This tutorial follows a nanobody, a single-domain antibody fragment, as it was altered against a GerMN domain-containing protein from Cyanobacteriota. Everything reported here, shapes and outcomes alike, was computed; nothing was tested in an assay.

Target sequence: MSKIRTSIAAAFLGVIATTSLQLVPTAAIANPVSAAAPRAQRVKVFLPKYPEQNNNLSYVAPVWRQAQTPSVAQFAVSQVIAGPNAQEKRAGFTAPIQLRGASSCGKDFTLAIAANKATLRFCREVLSAGIGDDARILSSLTATLKQFPNVRSVAILDRNGDCLGDMSGENRCLRR

Starting nanobody sequence: EVQLVESGGGLVQAGGSLRLSCVASGIIDDISIMAWYRQPPGNERDWVATIFFSRTEYADSVKGRFTVSRDNAKNTLYLQMNSLEPEDTATYYCWDSFEKIWGQGTLVTVSS

In silico complex, binder last:
Amino acid sequence: MSKIRTSIAAAFLGVIATTSLQLVPTAAIANPVSAAAPRAQRVKVFLPKYPEQNNNLSYVAPVWRQAQTPSVAQFAVSQVIAGPNAQEKRAGFTAPIQLRGASSCGKDFTLAIAANKATLRFCREVLSAGIGDDARILSSLTATLKQFPNVRSVAILDRNGDCLGDMSGENRCLRR
Amino acid sequence: EVQLVESGGGLVQAGGSLRLSCVASGIIDDISIMAWYRQPPGNERDWVATIFFSRTEYADSVKGRFTVSRDNAKNTLYLQMNSLEPEDTATYYCWDSFEKIWGQGTLVTVSS
């Protein structure tokens, strides 16, 4: 039973036609990887997914998006807000974030990354019916931002500058 | 790397009480959503209770009997279980959403 694994590797040594190496043009070496393809800016966007959400309020899974801007982290957050496309919805993905009302900053959020910490502040009201909604919002944004090597911790603030879901006003998410 | 270790399970008579502990090897604090789940023998894992900052939520089957609490200074999550019923028999698991980790579980058996 242990002898089958060794006989396969030897079969490919006879396929190399050394005579064709004489015909390899120098131009094949001069063909660098073209950097023109925009898909080099692919990014993960983490969204809640069913049925796994039924057993874990914090369950998120990645979908892929193409960034059209150099601000890839900002783009990724905007895609969490945009939510799943039609194909992703059919696969069980849902939109974790619903925003309401006017912006206090001219856009949906601000994002700053400094000293390995991402601080996201919503500029509109974040709708939440309870801890389950908070779990989906925080898990989606945290997983999405932690994909970047310069992000080790994440703070998510509501439009008032308070930690999302914190009714005390102590803002302990900022102390990390 | 954070690890979660549950303890406090055991055999208890119906109507009795137990307190479960979940000790984290690293920092836990209020920004983590932490939860208790339970898996009855031969069944799927069911949600029991969740804590986020000072806010708590409970499954209907345990409301008024179970209390979840957290001591951040000790990196410990608690589940106080009162008025235990045979249907509460399960392996109880701690969950931390920040680290996305489960504990190993602690068995609770409630005899009639």

Residues are numbered straight along each chain, not by an antibody scheme. In the starting model, CDR1 lay over a positively charged part of the target: Asp29 formed a salt bridge with the target's Arg176, and Asp30 formed one with Arg172 despite the like-charged Glu170 nearby. CDR2 covered a greasier area, where Phe52 touched the target's Ile131, Asp134, Leu138 and Gly165, and Phe53 sat against Gly165 and Asp166. Beside them, Arg55 paired with the target's Asp134. In CDR3, Trp95 met the target's Asn56 and Phe98 lay on Arg176.

Each step made one or more swaps in the template, meaning the best design so far by prediction. A step that was predicted to do better became the new template.

## Step 1: D30S/I33A/F53L

This step changed two CDR1 residues and one in CDR2. The model said D30S/I33A/F53L weakened the interface with the target, so the template stayed as it was. Asp30 had paired with the target's Arg172, Ile33 had rested on Ile131 and Ala135, and Phe53 had covered Gly165 and Asp166. The variant was never placed reliably, so its new contacts can't be read. Losing a charge and trimming two greasy side chains at once may have cost too much, but the three effects can't be separated.

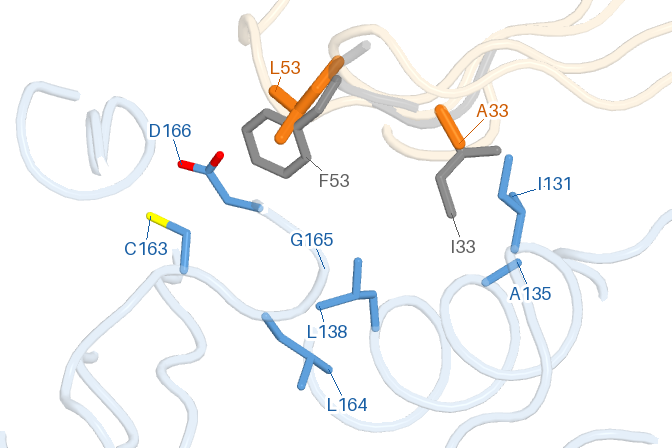
I33A and F53L, laid onto the earlier design's pose, near target residues Ile131, Ala135, Leu138 and Gly165, with old side chains gray, new ones orange and the target's blue. Each close-up shows one of several predicted models, with close polar atoms joined by dashes; the text follows the consensus of the predictions, so the two can differ.

## Step 2: S54D/K100Q

One swap fell in CDR2, the other in CDR3. With S54D/K100Q, binding was predicted to improve, and both swaps entered the template. Ser54 had made no lasting contact, whereas Asp54 formed a salt bridge with the target's Arg172. Lys100 had made only marginal contact, whereas Gln100 hydrogen-bonded to the backbone of the target's Ser58 and Val60. Nearby, Glu99 gained a salt bridge with the target's Lys146. An acid facing an arginine is a natural match, though the pair shares the credit.

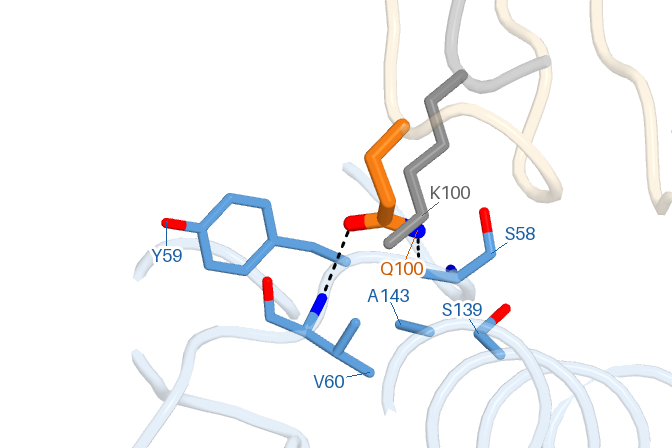
K100Q beside target residues Ser58, Tyr59, Val60, Ser139 and Ala143.

## Step 3: F53Y

Here a single CDR2 residue changed, from one aromatic ring to another. It was binding to the target that was assessed for the F53Y variant, and it was predicted to bind far more strongly than the template, which it replaced. Phe53 had touched the target's Gly165, Asp166 and Cys173; Tyr53 kept the first two and met Arg172 in place of the third. Tyrosine's added hydroxyl probably suits this partly charged surface better than a purely greasy ring.

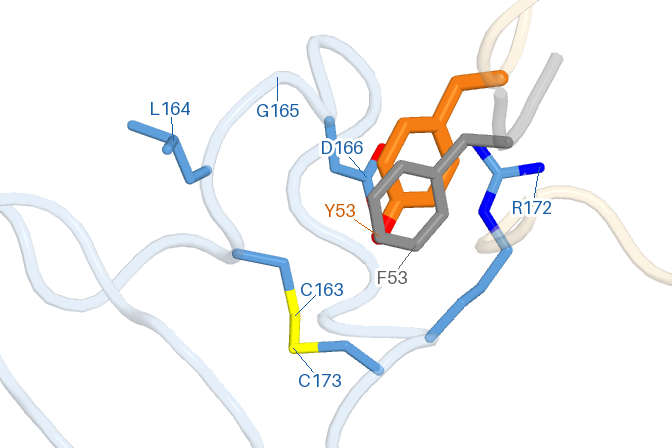
F53Y against target residues Gly165, Asp166, Arg172 and Cys173.

## Step 4: R55I

This step replaced the CDR2 arginine with a greasy residue. Carrying R55I, the binder was predicted to bind far worse than the template, which was kept. Arg55 had done several jobs: a salt bridge with the target's Asp134, a hydrogen bond to the backbone of Gly165, and contact with Ile131 and Met167. Ile55 kept only the contact with Ile131. Since this was the only swap, the loss points to position 55, most likely because isoleucine has no charge to offer Asp134.

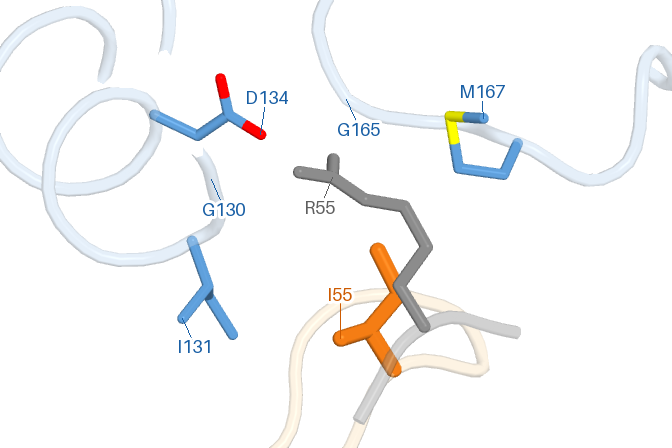
R55I near target residues Ile131, Asp134, Gly165 and Met167.

## Step 5: I33V/R55K

A smaller greasy residue went into CDR1 and a different positive one into CDR2. The model said I33V/R55K greatly weakened the interface with the target, and the template was kept. Lys55 still paired with the target's Asp134, but the hydrogen bond to the backbone of Gly165 was gone, as was the contact with Ile131. Val33 lost Ile131 too, keeping Ala135 and meeting Ser58. Positive charge alone may not be enough at 55, though I33V could share the blame.

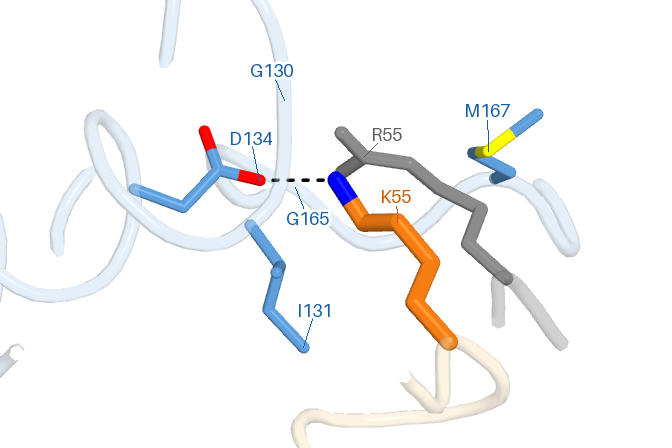
R55K near target residues Ile131, Asp134, Gly165 and Met167.

## Step 6: D29G/Y53T

Both swaps, one in CDR1 and one in CDR2, put in smaller side chains. With D29G/Y53T, binding was predicted to weaken greatly, so neither was kept. Asp29 had held a salt bridge with the target's Arg176, and Tyr53 had covered Gly165, Asp166 and Arg172. The model gave no dependable placement for the variant. Glycine carries no charge and threonine no ring, so both original contributions were probably lost, in shares that can't be told apart.

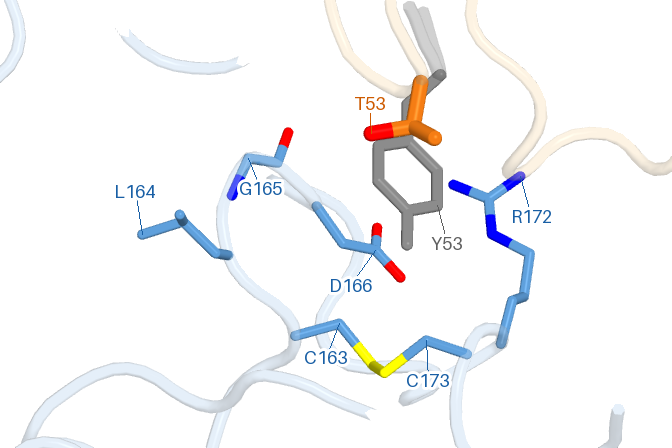
Y53T, laid onto the earlier design's pose, near target residues Gly165, Asp166, Arg172 and Cys173.

## Step 7: F52L/T56I/F98L

Two phenylalanines, in CDR2 and CDR3, became leucines, and a CDR2 threonine became isoleucine. It was binding to the target that was assessed for the F52L/T56I/F98L variant, and it was predicted to bind more strongly than the template; all three swaps were carried forward. Leu52 kept the target's Ile131 and Leu138 but gave up Asp134 and Gly165. Leu98 left Arg176 for Thr142 and Lys146, while Ile56 found no steady partner. The unchanged Ile31 now reached Leu138, Thr142 and Ile156. Slimmer side chains may have allowed a better fit, but the contacts don't show which swap mattered.

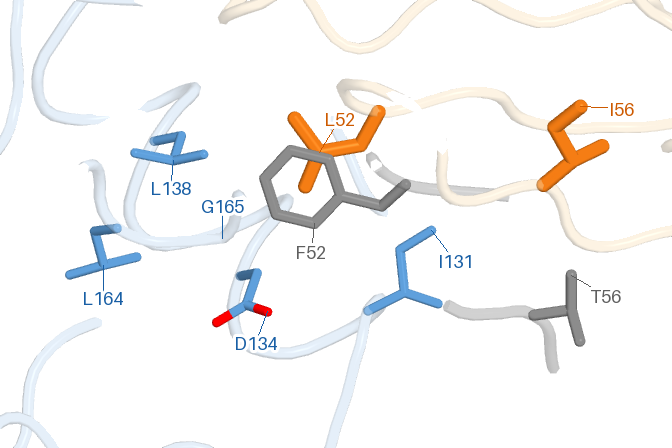
F52L and T56I near target residues Ile131, Asp134, Leu138 and Gly165.

## Step 8: I27W/Y53M/D54W

A tryptophan entered CDR1, and two neighbors in CDR2 became methionine and tryptophan. Carrying I27W/Y53M/D54W, the binder was predicted to bind far worse than the template, which remained in place. Ile27 had made only slight contact with the target's Arg176, but Tyr53 had covered Gly165, Asp166 and Arg172, and Asp54 had paired with Arg172. No trustworthy placement emerged. Tryptophan can't replace aspartate's negative charge, which is one likely cost among three changes.

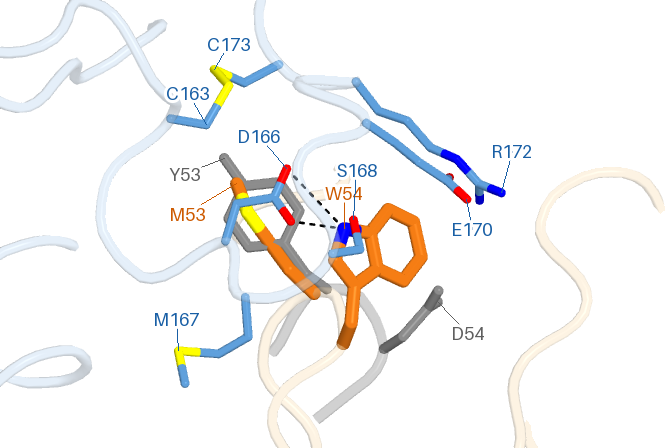
Y53M and D54W near target residues Asp166, Met167, Ser168 and Arg172.

## Step 9: D30E/L52R

CDR1 exchanged one acid for a longer one, and CDR2 exchanged a greasy residue for a charged one. The model said D30E/L52R greatly weakened the interface with the target, and the template did not change. Asp30 had only grazed the target's Arg172 at this stage, while Leu52 had rested on Ile131 and Leu138. The variant's position could not be modelled with assurance. Placing a charge against those two greasy residues is the likelier problem, though the swaps were not tried apart.

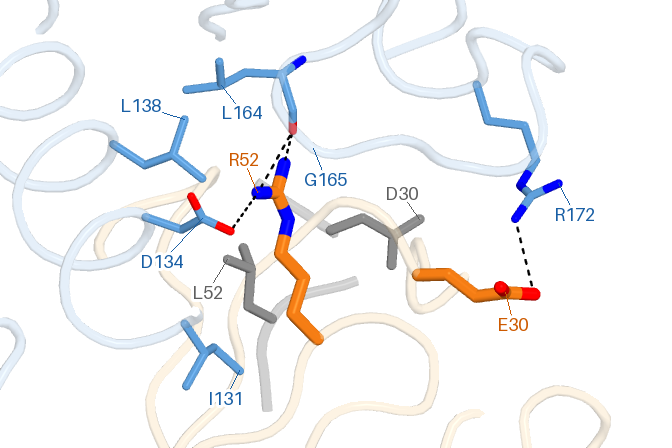
L52R and D30E near target residues Ile131, Asp134, Leu138 and Arg172.

## Step 10: D29I/L52V

This step made a CDR1 acid greasy and shortened a greasy CDR2 residue. With D29I/L52V, binding was predicted to weaken, and the template was retained. Asp29 had paired with the target's Arg176; Ile29 found no lasting contact, although neighboring Asp30 took up a salt bridge with that arginine. Val52 held on to Ile131 but lost Leu138, perhaps because it is smaller. Ile31 also lost its contacts with Leu138, Thr142 and Ile156.

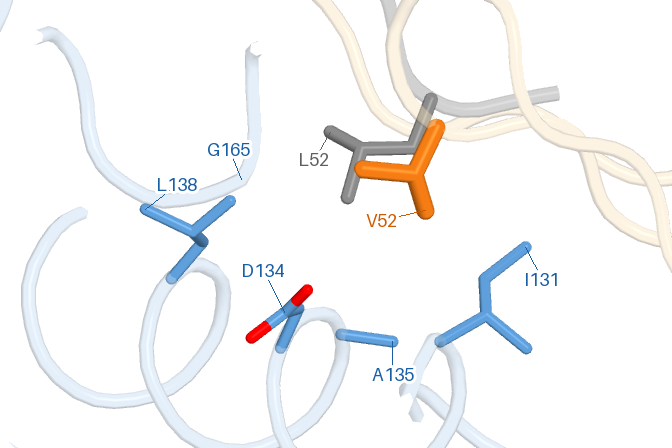
L52V near target residues Ile131, Asp134, Ala135, Leu138 and Gly165.

## Step 11: Y53F/L98F/Q100K

Three positions returned to the residues they had at the start. It was binding to the target that was assessed for the Y53F/L98F/Q100K variant, and it was predicted to bind far less strongly than the template, which stayed. Phe53 touched the same target residues as Tyr53 (Gly165, Asp166 and Arg172), and Phe98 the same as Leu98 (Thr142 and Lys146). Lys100, however, lost the hydrogen bonds to the backbone of Ser58 and Val60. That loss may matter, but contacts alone don't account for the size of the drop.

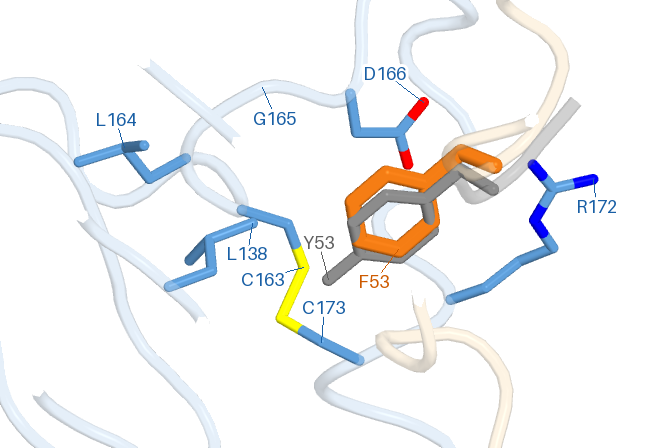
Y53F near target residues Leu138, Gly165, Asp166, Arg172 and Cys173.

## Step 12: D54N/L98G

An acid in CDR2 became its neutral counterpart, and a CDR3 leucine was cut back to glycine. Carrying D54N/L98G, the binder was predicted to bind worse than the template, so neither swap was kept. Asp54 had paired with the target's Arg172; Asn54 touched Ser168 instead. Leu98 had rested on Thr142 and Lys146, which Gly98 hardly reached. Asparagine has no charge for a salt bridge and glycine has no side chain to bury, so either swap could have contributed.

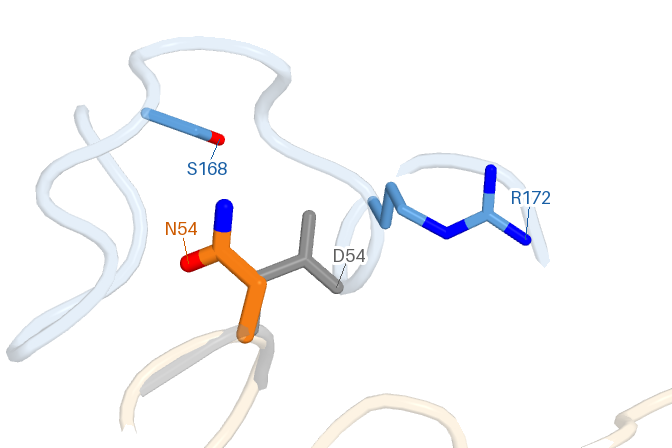
D54N near target residues Ser168 and Arg172.

## Step 13: D30S/R55Q

Both swaps, in CDR1 and CDR2, replaced a charged residue with a neutral polar one. The model said D30S/R55Q greatly weakened the interface with the target, and the template held its place. Gln55 kept the hydrogen bond to the backbone of the target's Gly165, added one to the backbone of Ile131, and hydrogen-bonded to Asp134 where Arg55 had formed a salt bridge. Ser30 made no steady contact. The missing charge at 55 is a reasonable suspect, with D30S possibly adding to it.

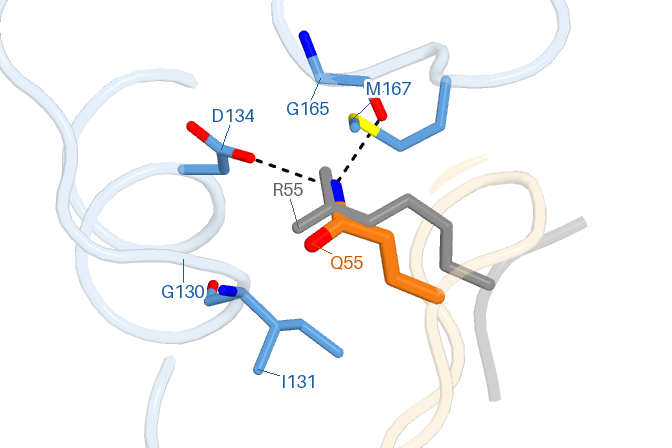
R55Q near target residues Ile131, Asp134, Gly165 and Met167.

## Step 14: I28E/I56T

An acid entered CDR1, and position 56 in CDR2 went back to its original threonine. With I28E/I56T, binding was predicted to improve, and both swaps joined the template. Ile28 had lacked a steady partner; Glu28 formed a salt bridge with the target's Arg152. Asp29 now paired with Lys146, touched Ser153 and hydrogen-bonded to the backbone of Val154. Ile31 lost Leu138, Thr142 and Ile156. The new charge pairing probably helped, since Thr56 made only fleeting contact, but the swaps were not separated.

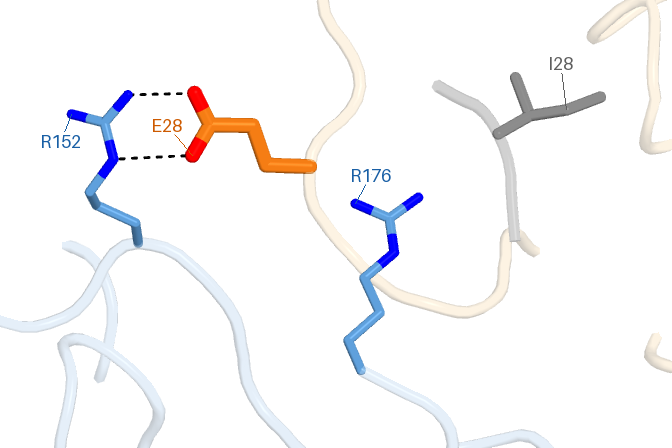
I28E near target residues Arg152 and Arg176, with the old binder laid onto the new pose.

## Step 15: S97A

This single swap removed a hydroxyl from CDR3. It was binding to the target that was assessed for the S97A variant, and it was predicted to bind about as strongly as the template, which was left unchanged. Ser97's side chain had hydrogen-bonded to the target's Ser58, and that bond was lost. The hydrogen bond from the residue's own backbone to Ser139 survived, which may be why so little changed.

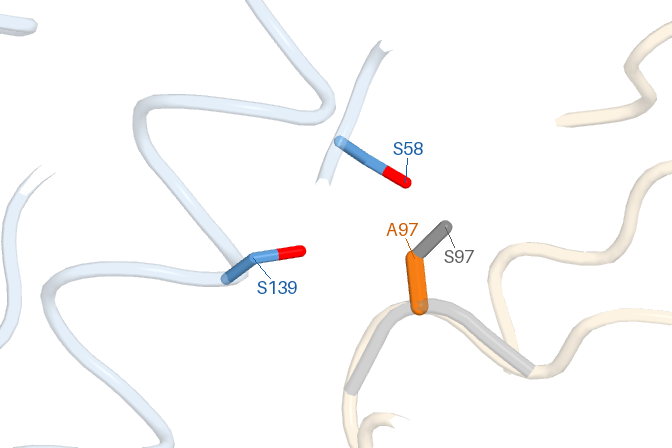
S97A near target residues Ser58 and Ser139.

## Step 16: R55M/L98F

The CDR2 arginine became methionine, and the CDR3 leucine became phenylalanine. Carrying R55M/L98F, the binder was predicted to bind far worse than the template, which was kept. Met55 touched only the target's Ile131, losing the salt bridge with Asp134 and the hydrogen bond to the backbone of Gly165. Phe98 met the same Leu138 and Thr142 as Leu98. Hydrogen bonds from Tyr37, Glu44 and Arg45 to the target's Asn55 and Leu57 also vanished. The uncharged methionine is the likelier culprit.

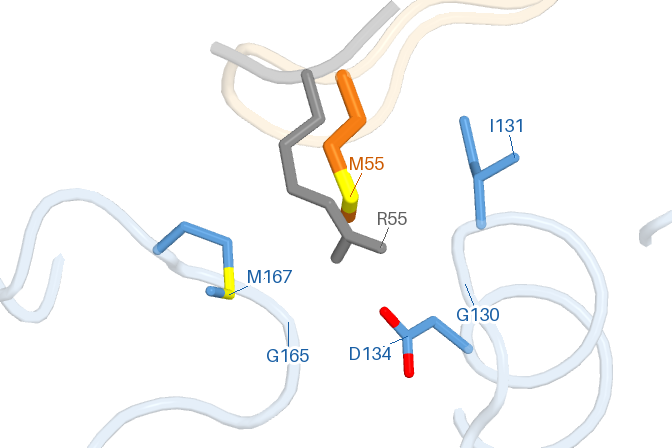
R55M near target residues Ile131, Asp134, Gly165 and Met167.

## Step 17: D29E/D30Y/L52K

Two neighboring CDR1 acids changed, one to a longer acid and one to tyrosine, while CDR2 received a lysine. The model said D29E/D30Y/L52K greatly weakened the interface with the target, and the template stood. Asp29 had paired with the target's Lys146, Asp30 with both Lys117 and Arg176, and Leu52 had lain on Ile131, Asp134 and Leu138. The variant could not be placed dependably. Losing Asp30's charge and putting lysine on a greasy patch are both plausible causes.

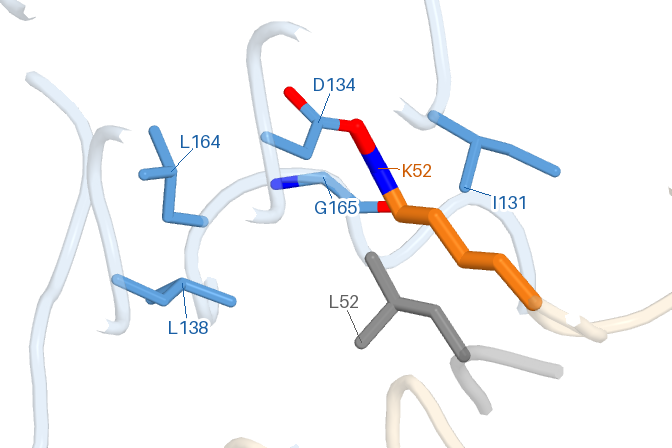
L52K near target residues Ile131, Asp134, Leu138 and Gly165.

## Where the template ended

The overall best was the template from step 14. It differs from the starting design by I28E/F52L/F53Y/S54D/F98L/K100Q and was predicted to bind far more strongly, with a confidently modelled interface.

Final nanobody sequence: EVQLVESGGGLVQAGGSLRLSCVASGIEDDISIMAWYRQPPGNERDWVATILYDRTEYADSVKGRFTVSRDNAKNTLYLQMNSLEPEDTATYYCWDSLEQIWGQGTLVTVSS

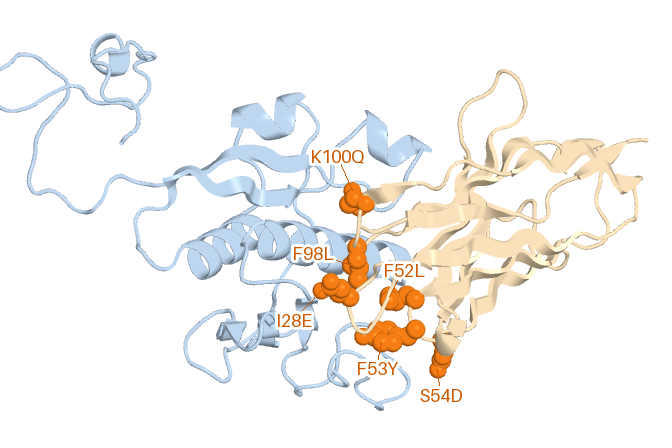
The whole final complex, with the target pale blue, the binder pale orange and the side chains that differ from the start as orange spheres.

## What this target wants from a binder

The predictions favor a binder that matches charges at the rim and stays greasy in between. The clearest position is 55, which wants arginine: it reaches the target's Asp134, Gly165, Ile131 and Met167 together. Isoleucine alone was predicted to be far worse, and lysine, glutamine and methionine fared no better in company. Position 53 favors tyrosine, which beat phenylalanine in a direct comparison; leucine, threonine and methionine appeared only in weaker combinations.

Position 52, over the target's Ile131 and Leu138, seems to want leucine. Arginine, lysine and the shorter valine all came in losing combinations. Position 33 likewise appears to favor isoleucine, and position 98 leucine, though neither was tested alone.

The target's Lys117, Lys146, Arg152, Arg172 and Arg176 call for acids, supplied by Glu28, Asp29, Asp30, Asp54 and Glu99. Changes at 29, 30 and 54 always accompanied weaker predictions, even when one acid replaced another, so shape may matter as well as charge. At position 100, glutamine looks better than lysine, again with other swaps alongside. Position 97 tolerates alanine, and position 56 gave no clear verdict.

What to avoid, then, is giving up Arg55, neutralizing the acids that face the target's basic residues, or setting a positive charge at position 52.